The binder, an antibody Fv, covered a surface of helices, strands and loops on a RelE/StbE-family mRNA interferase toxin of a type II toxin-antitoxin system from Rudanella. All structures were modeled, and the effects on binding are estimates that have not been tested experimentally.

Target sequence, possibly a single domain: MQYTIAWTENARDEIRAILDYMLDHWEDGVTNRLADEIQKVADQLSAFPYLGIQHERYSSLRLIRVKPYYRLLYTVVEEKKEVLILNVLDTRQQ

Starting Fv: VH: QVQLQQPGAELVKPGASVKLSCKASGYTFAGYNMHWVKQRPGHGLEWIGEILPLSGFINYNEKIQKKATLTADKSSSTAFMQLSSLTSEDSAVYYCARSDPLGLMDVWGAGTTVTVSS VL: DILLTQSPAILSVSPGERVSFSCRASQSIGKDLHWYQQRTNGSPRLLIKYASQSVSGIPSRFSGSGSGTDFTLSINSVESEDIANYYCQQIMGWPDTFGSGTKLEIK

Modelled complex:
Amino acid sequence: MQYTIAWTENARDEIRAILDYMLDHWEDGVTNRLADEIQKVADQLSAFPYLGIQHERYSSLRLIRVKPYYRLLYTVVEEKKEVLILNVLDTRQQ
Amino acid sequence: QVQLQQPGAELVKPGASVKLSCKASGYTFAGYNMHWVKQRPGHGLEWIGEILPLSGFINYNEKIQKKATLTADKSSSTAFMQLSSLTSEDSAVYYCARSDPLGLMDVWGAGTTVTVSS
Amino acid sequence: DILLTQSPAILSVSPGERVSFSCRASQSIGKDLHWYQQRTNGSPRLLIKYASQSVSGIPSRFSGSGSGTDFTLSINSVESEDIANYYCQQIMGWPDTFGSGTKLEIK
Repeated sequence: MQYTIAWTENARDEIRAILDYMLDHWEDGVTNRLADEIQKVADQLSAFPYLGIQHERYSSLRLIRVKPYYRLLYTVVEEKKEVLILNVLDTRQQ
Repeated sequence: QVQLQQPGAELVKPGASVKLSCKASGYTFAGYNMHWVKQRPGHGLEWIGEILPLSGFINYNEKIQKKATLTADKSSSTAFMQLSSLTSEDSAVYYCARSDPLGLMDVWGAGTTVTVSS
Repeated sequence: DILLTQSPAILSVSPGERVSFSCRASQSIGKDLHWYQQRTNGSPRLLIKYASQSVSGIPSRFSGSGSGTDFTLSINSVESEDIANYYCQQIMGWPDTFGSGTKLEIK
């Protein structure tokens, strides 16, 4: 069963800002790798929506690593068969 | 108790290949990434790559010469690393280690000592 | 890739002394810095995760601090069983990397 991947407006803004910054600084190899990694993780979540580790405080939220430096915070909306990406978190920030 | 079982030693000839095994027990094998790490005498630890058995997704260390091919067999709860075209620089202890979905390596095998000699 | 530089290469201290291990990253890694102990003929053991978080089963004399590029592992009262090599690691950059290690010796 394939789940649909959806992004909140906030998460789309976050990923757009990250990718735009990388493109402006001519880090083509790193930018391409991040975009590929995001797509690979999204494909994994579409097939295995509960793959991520549960959030320590909010059990309906999950985290999964996206190299380099990022994690996706997401939830599964079972009635829609949907993985909803809420945030793209930078592991270098507190 | 979570355990990763590795053979103690492998002796191989230069130019040959070897397939190292890492048999997992005490946890759901498919849901944790399995990593491979090389340690040469006098050269700390070097990350080789990782595989998630559930999906088959693999990441290799692109900064080193590719010698490894990672596979996993969910039915036997065993991860494998095949090393090819062996030279004396491949003589090392090779560890497997599992990680959570954030990449933290909390359980390590005892390591397999690979000796490449003519 | 991210270089993790550990200093010094060897620490030699007396039992009961406080000791600190340094790990410096070539670029900011936030708190994505993890510490491992490896005793002679042993495999690595996770001591501290995410720069400063404790790990179940690890003695409380071990602690970690730092963020960004400068990180410290401390043992507040060294015991003879602490003789080992200590490695730092980062796991969020490409590729995963370990520091060169610091060997702890007891006088």

Numbering is sequential along each chain. Binder residues carry the prefix VH or VL, and unprefixed residues belong to the target. Each trial was compared with the reference, the best design up to that point.

Trial 1 combined VH G31A and N33K in CDR-H1 with VH I58T in CDR-H2. None of the original residues made a steady target contact. The reference was predicted to remain the better binder. The variant could not be placed confidently on the target, so contacts offered no explanation and no single replacement could be blamed.

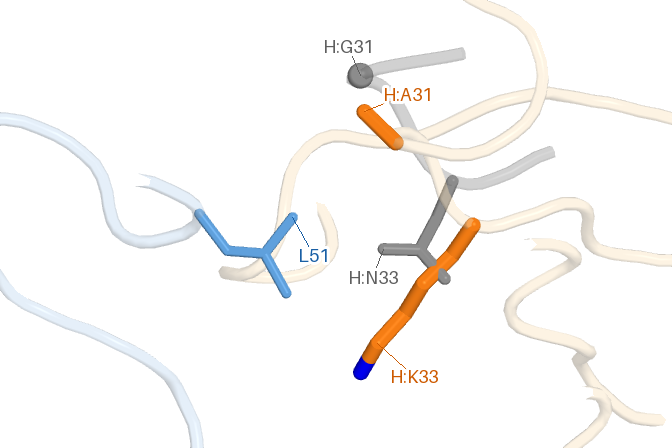
VH G31A and N33K near Leu51, with old side chains in gray, new ones in orange and target residues in blue. In every panel, a dashed line is a polar contact in that particular model; the text follows the consensus of the predictions, so the two can differ.

Trial 2 introduced VH L102D and G103S in CDR-H3 and VL I91V in CDR-L3. VH Leu102 had packed against Ile53, Leu63, Ile64 and Arg71, VH Gly103 had grazed Arg65, and the VL Ile91 backbone had hydrogen-bonded to Arg65. Predicted affinity rose, and the variant became the reference. VH Asp102 retained Ile53 and formed a salt bridge with Arg71, VH Ser103 brushed Arg65 and Lys67, and VL Val91 kept the backbone bond. Arg65 exchanged VH Glu50 for VL Asp32 as its salt-bridge partner. Charge pairing may have offset the lost hydrophobic packing, although the replacements were not separated.

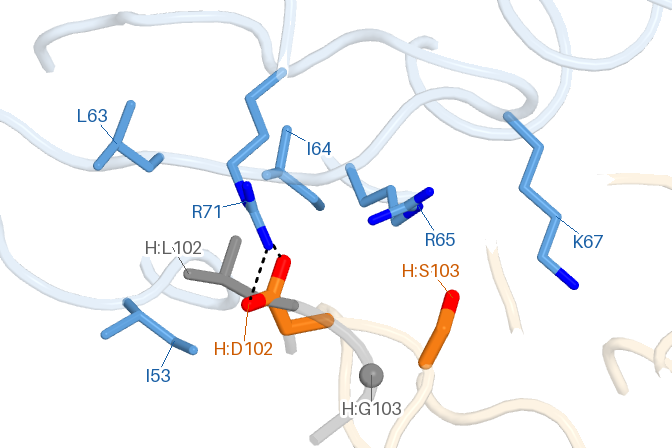
VH L102D and G103S with Ile53, Leu63, Ile64, Arg65, Lys67 and Arg71.

Trial 3 tested VH G31A alone. In the current reference, the glycine backbone hydrogen-bonded to Gln44. The variant was predicted to bind more avidly and was carried forward. VH Ala31 preserved that bond and added packing against Phe48, while VH Glu50 gained a salt bridge with Lys67. The methyl group probably filled a small space beside the aromatic ring without disturbing the backbone.

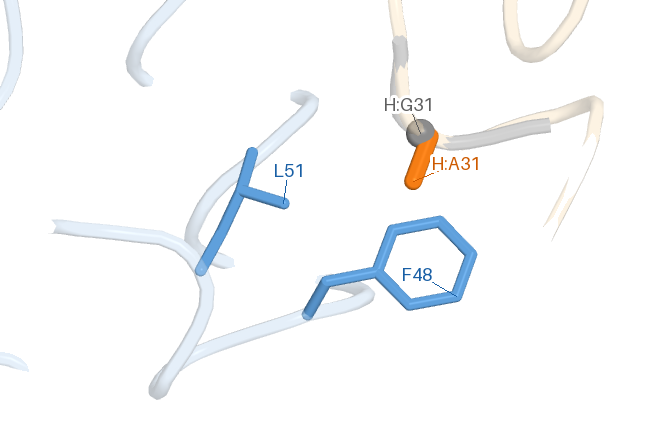
VH G31A with Phe48 and Leu51.

Trial 4 joined VH T28W in CDR-H1 with VL D32F in CDR-L1 and VL V91L. VH Thr28 had rested against Phe48, and the VL Val91 backbone had bonded to Arg65. VL Asp32 had salt-bridged Arg65 and Arg71 and hydrogen-bonded to Thr91. The complex was expected to form far less readily. VH Trp28 and VL Leu91 kept the earlier contacts, but VL Phe32 merely packed against Thr91, and VH Ala30 left Phe48. Removing a carboxylate from between the arginines was the most plausible cost, though it was not tested alone.

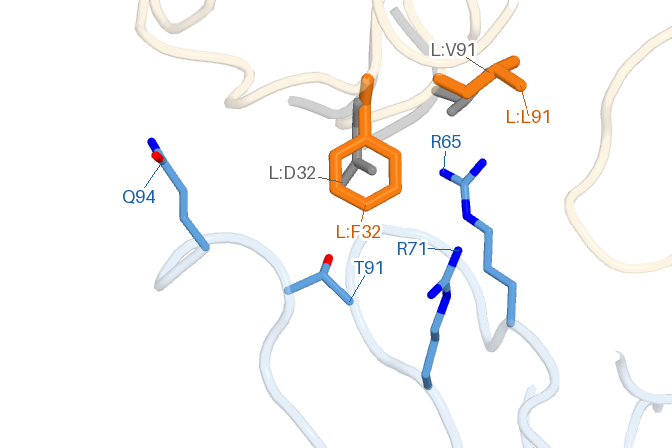
VL D32F and V91L with Arg65, Arg71, Thr91 and Gln94.

Trial 5 made the reversion VH D102L. The aspartate by now lay only in glancing contact with Ile53, Arg65 and Arg71. The replacement was predicted to hurt binding severely, and no reliable pose emerged. Such light contacts did not explain the loss, but in this background the negative charge may have helped orient the Fv toward the basic patch.

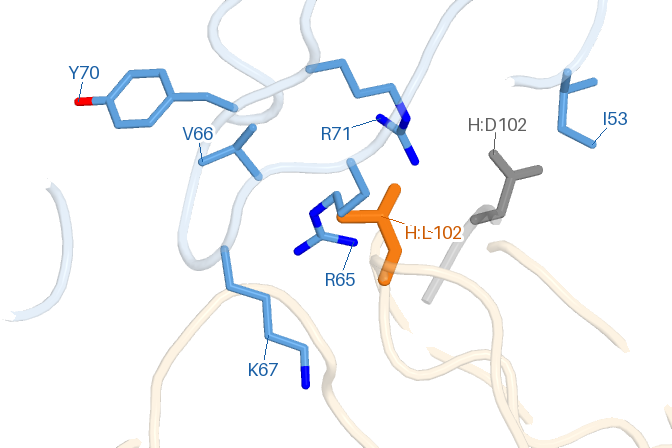
VH D102L, laid onto the reference pose, with Ile53, Arg65, Lys67 and Arg71.

Trial 6 comprised VH A31L, VH Y32I and VL W94L. VH Ala31 had engaged Gln44 and Phe48, VH Tyr32 had packed against Leu51, and VL Trp94 in CDR-L3 had spread across Arg33, Leu34, Glu37, Lys67 and Pro68. Modeled binding suffered greatly, with no dependable placement of the Fv. Crowding at VH position 31 or the loss of broad aromatic surfaces could have been responsible.

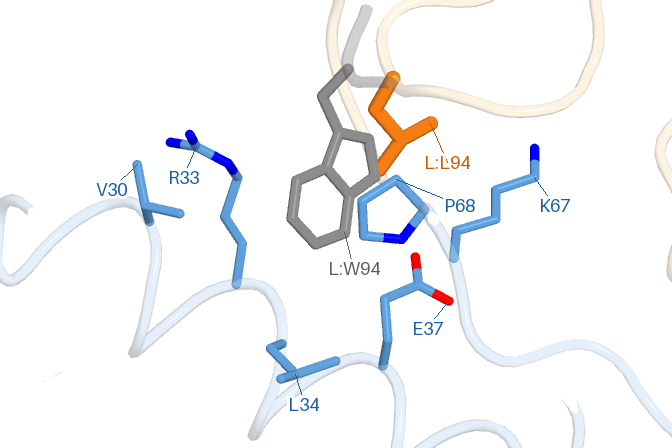
VL W94L with Arg33, Leu34, Glu37, Lys67 and Pro68.

Trial 7 examined VL G30E, at a CDR-L1 glycine that had no consistent target contact. The reference was predicted to be the stronger binder. VL Glu30 lay against Arg92 without forming a salt bridge. VL Met92 gained a backbone hydrogen bond with Tyr69, and VL Trp94 lost touch with Glu37. These shifts did not clearly explain the decline, although the loop may have depended on the flexibility of glycine.

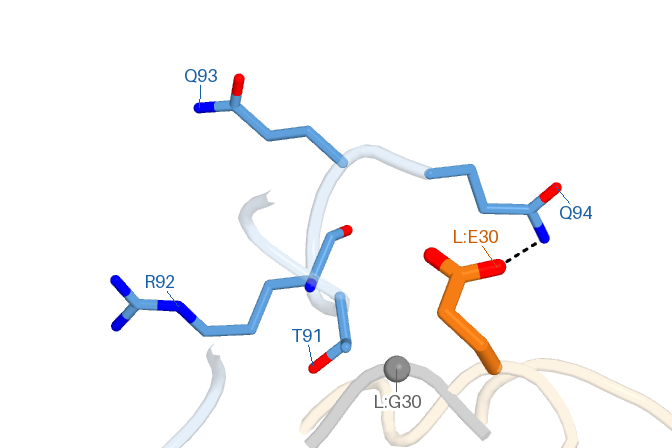
VL G30E with Thr91, Arg92, Gln93 and Gln94.

Trial 8 paired VH L52K and F57N in CDR-H2 with VL D96K in CDR-L3. VH Leu52 had packed against Lys40 and Gln44, VH Phe57 had covered Asp36, Glu37 and Lys40, and VL Asp96 had salt-bridged Lys67. Predicted affinity fell sharply, and the binding mode became uncertain. The new lysines would have faced Lys40 and Lys67, making charge repulsion a reasonable suspect.

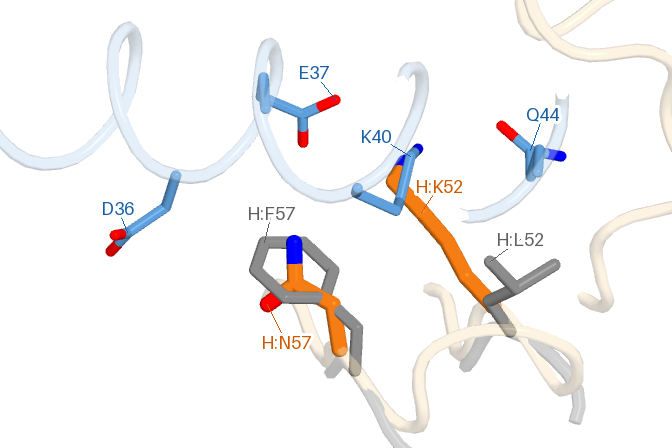
VH F57N and L52K, laid onto the reference pose, with Asp36, Glu37, Lys40 and Gln44.

Trial 9 altered CDR-H1 through VH T28V, Y32V and N33R. The threonine had contacted Phe48, the tyrosine had contacted Leu51, and the asparagine had only just reached Lys40 and Gln44. The variant was predicted to bind much less avidly and gave no credible pose. As in trial 1, a positive charge had been placed at VH position 33, close to Lys40, although the missing tyrosine ring may also have mattered.

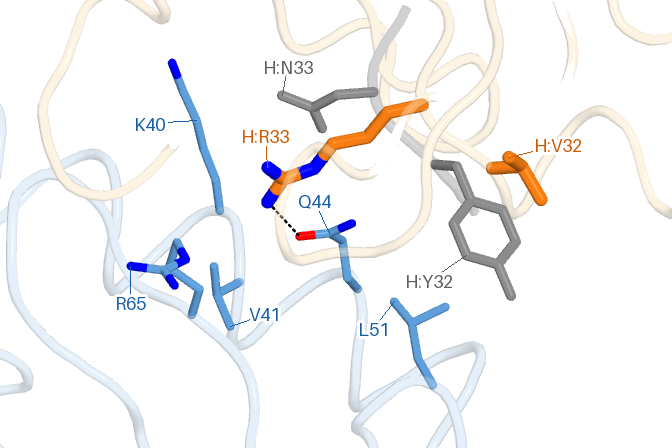
VH N33R and Y32V with Lys40, Gln44, Leu51 and Arg65.

Trial 10 tested VH L52Y, replacing the leucine that sat against Lys40 and Gln44. The complex was expected to form much less readily. No trustworthy arrangement was obtained, and the rigid ring was perhaps too large for the space beside the target helix.

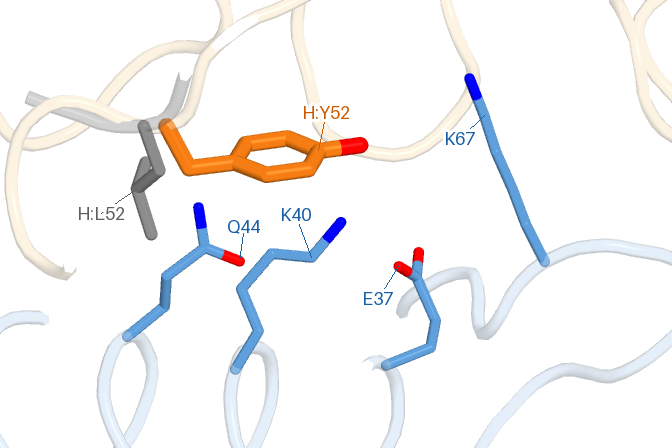
VH L52Y with Glu37, Lys40, Gln44 and Lys67.

Trial 11 exchanged the same leucine, with its Lys40 and Gln44 contacts, for its isomer through VH L52I. This appeared to hurt modeled binding badly. VH Ile52 reached only Gln44. VH Asn33 gained a hydrogen bond to Gln44, but VH Ala31 lost its own, and VH Tyr32 separated from Leu51. Since size and hydrophobicity were conserved, branching next to the backbone probably changed how the neighboring CDR-H1 was seated.

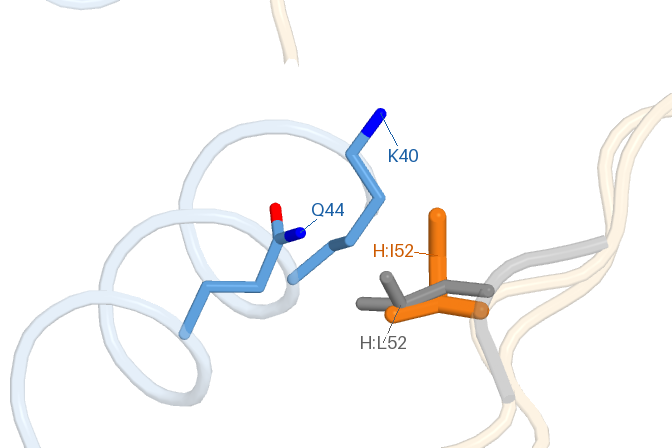
VH L52I with Lys40 and Gln44.

Trial 12 combined VH E50Y and L54I in CDR-H2 with VL G30L. VH Glu50 had salt-bridged Lys67 while lying near the like-charged Glu37, VH Leu54 had packed against Asp43, Ala47 and Phe48, and VL Gly30 had no stable partner. Computed binding deteriorated markedly, leaving the pose unresolved. Loss of the Lys67 pairing may have contributed, as may altered packing or the removal of the glycine.

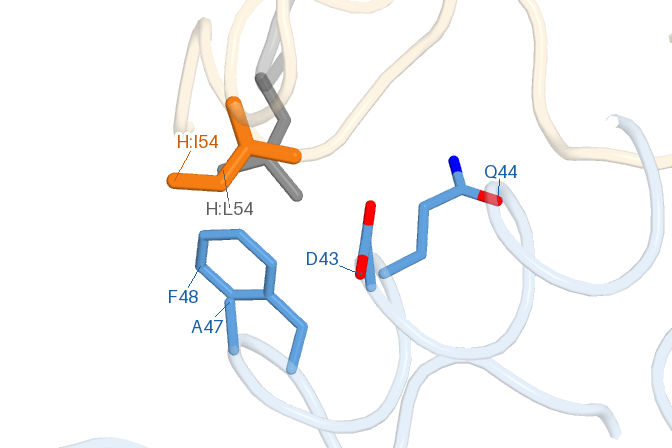
VH L54I with Asp43, Gln44, Ala47 and Phe48.

Trial 13 introduced VH T28H, VH Y32P and VL D32E. The original residues had contacted, respectively, Phe48, Leu51 and the cluster of Arg65, Arg71 and Thr91. The reference was predicted to bind far better, and the variant found no convincing position. Proline may have distorted CDR-H1, and the longer glutamate may have misplaced an otherwise suitable charge.

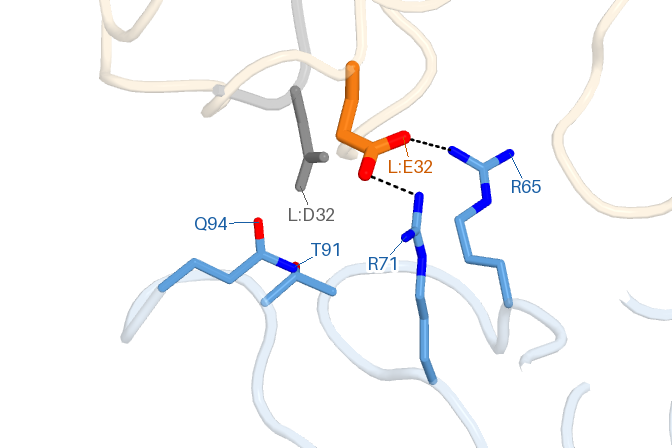
VL D32E with Arg65, Arg71, Thr91 and Gln94.

Trial 14 brought together VH S103R, VL G30T and VL W94F. VH Ser103 had skimmed Arg65 and Lys67, VL Gly30 had lacked a steady contact, and VL Trp94 had covered Arg33, Leu34, Glu37, Lys67 and Pro68. Predicted affinity dropped steeply. The Fv adopted a different pose, with VH Arg103 against Pro68 and hydrogen-bonded to Tyr69, VL Thr30 grazing Lys67, and VL Phe94 against Arg65. An arginine facing basic residues, together with a smaller aromatic ring, may have disfavored the original orientation.

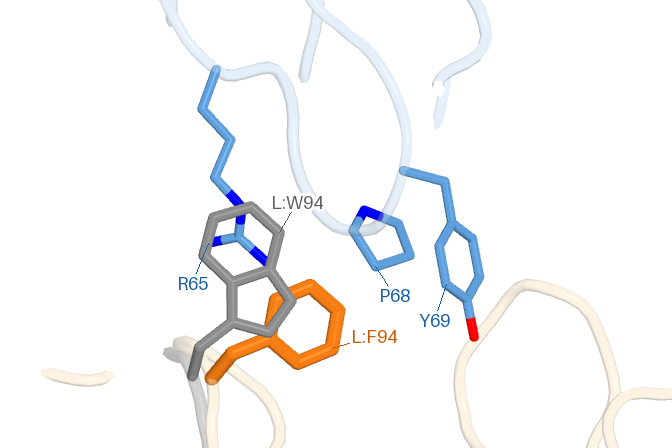
VL W94F with Arg65, Pro68 and Tyr69, the reference binder laid onto the new pose.

Trial 15 shortened the leucine lying against Lys40 and Gln44 through VH L52V. The variant was expected to bind far less avidly. VH Val52 kept both neighbors, and VH Asn33 bonded to Gln44. As with isoleucine, however, the VH Ala31 bond to Gln44 and the VH Tyr32 contact with Leu51 disappeared, and here VH Glu50 also lost Lys67. The recurrence suggested that the particular shape of leucine supported the surrounding interface.

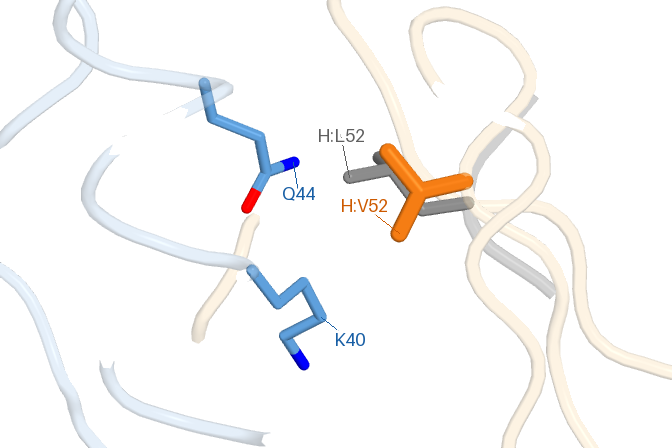
VH L52V with Lys40 and Gln44.

Trial 16 combined VH D102L with VL M92R and W94D. VH Asp102 had lightly touched Ile53, Arg65 and Arg71, VL Met92 had packed against Tyr69 and Arg92, and VL Trp94 had spanned the patch from Arg33 to Pro68. The complex was expected to form far less readily, and its geometry was indeterminate. VH D102L alone had already produced such a result, so the added cost of an arginine beside Arg92 or of losing the indole could not be assessed.

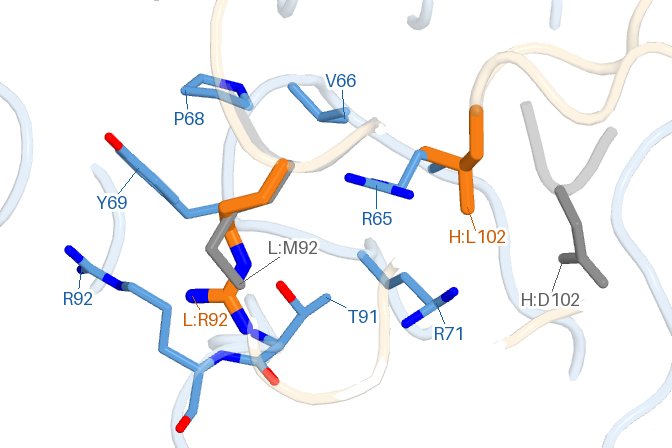
VH D102L and VL M92R, laid onto the reference pose, with Arg65, Tyr69, Arg71, Thr91 and Arg92.

Trial 17 combined VH N33E, F57S and D102L. The asparagine had brushed Lys40 and Gln44, the phenylalanine had covered Asp36, Glu37 and Lys40, and the aspartate had grazed Ile53, Arg65 and Arg71. The set appeared to help modeled binding, and the variant became the reference. VH Glu33 salt-bridged Lys40 and Lys67 despite the nearby Glu37, while VH Ser57 retained only Lys40. VH Leu102 packed against Ile53, Leu63, Ile64, Arg65 and Arg71, and VH Pro101 gained a backbone hydrogen bond with Arg65. Given trial 5, the leucine evidently depended on one or both accompanying replacements. The new carboxylate may have anchored the Fv and so allowed hydrophobic packing at VH position 102, but this was not isolated.

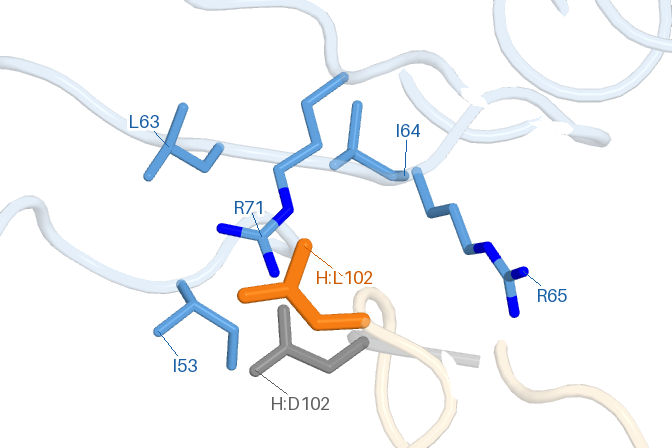
VH D102L with Ile53, Leu63, Ile64, Arg65 and Arg71.

The trial 17 variant was the best design overall, with a confidently modeled interface and much stronger predicted binding than the starting Fv. It carried VH G31A, N33E, F57S and G103S and VL I91V, with VH Leu102 restored.

Final Fv: VH: QVQLQQPGAELVKPGASVKLSCKASGYTFAAYEMHWVKQRPGHGLEWIGEILPLSGSINYNEKIQKKATLTADKSSSTAFMQLSSLTSEDSAVYYCARSDPLSLMDVWGAGTTVTVSS VL: DILLTQSPAILSVSPGERVSFSCRASQSIGKDLHWYQQRTNGSPRLLIKYASQSVSGIPSRFSGSGSGTDFTLSINSVESEDIANYYCQQVMGWPDTFGSGTKLEIK

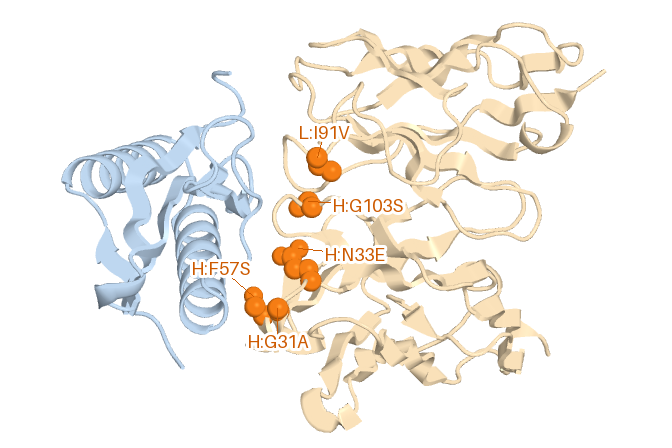
The final complex, with the target in pale blue, the binder in pale orange and side chains that differ from the start as orange spheres.

Overall, the predictions favored carboxylates facing the target's basic residues: VH Glu33 toward Lys40 and Lys67, VH Glu50 toward Lys67, VL Asp32 toward Arg71 and VL Asp96 toward Arg65. They also favored closely fitted nonpolar side chains, with the clearest evidence for VH Ala31 beside Phe48 and VH Leu52 against Lys40 and Gln44. VH Pro101 and Leu102 covered the patch around Ile53 and Ile64, though leucine was preferred to aspartate only in the company of VH Glu33 and Ser57. Aromatic rings at VH Tyr32, against Leu51, and VL Trp94, against Lys67 and Pro68, appeared worth keeping, although they were only ever replaced in combination.

The models argued against aromatic or beta-branched residues at VH position 52 and against glutamate in place of VL Gly30. On the weaker evidence of combined replacements, they also disfavored removing the acid at VL position 32 and adding lysine or arginine opposite this already basic surface.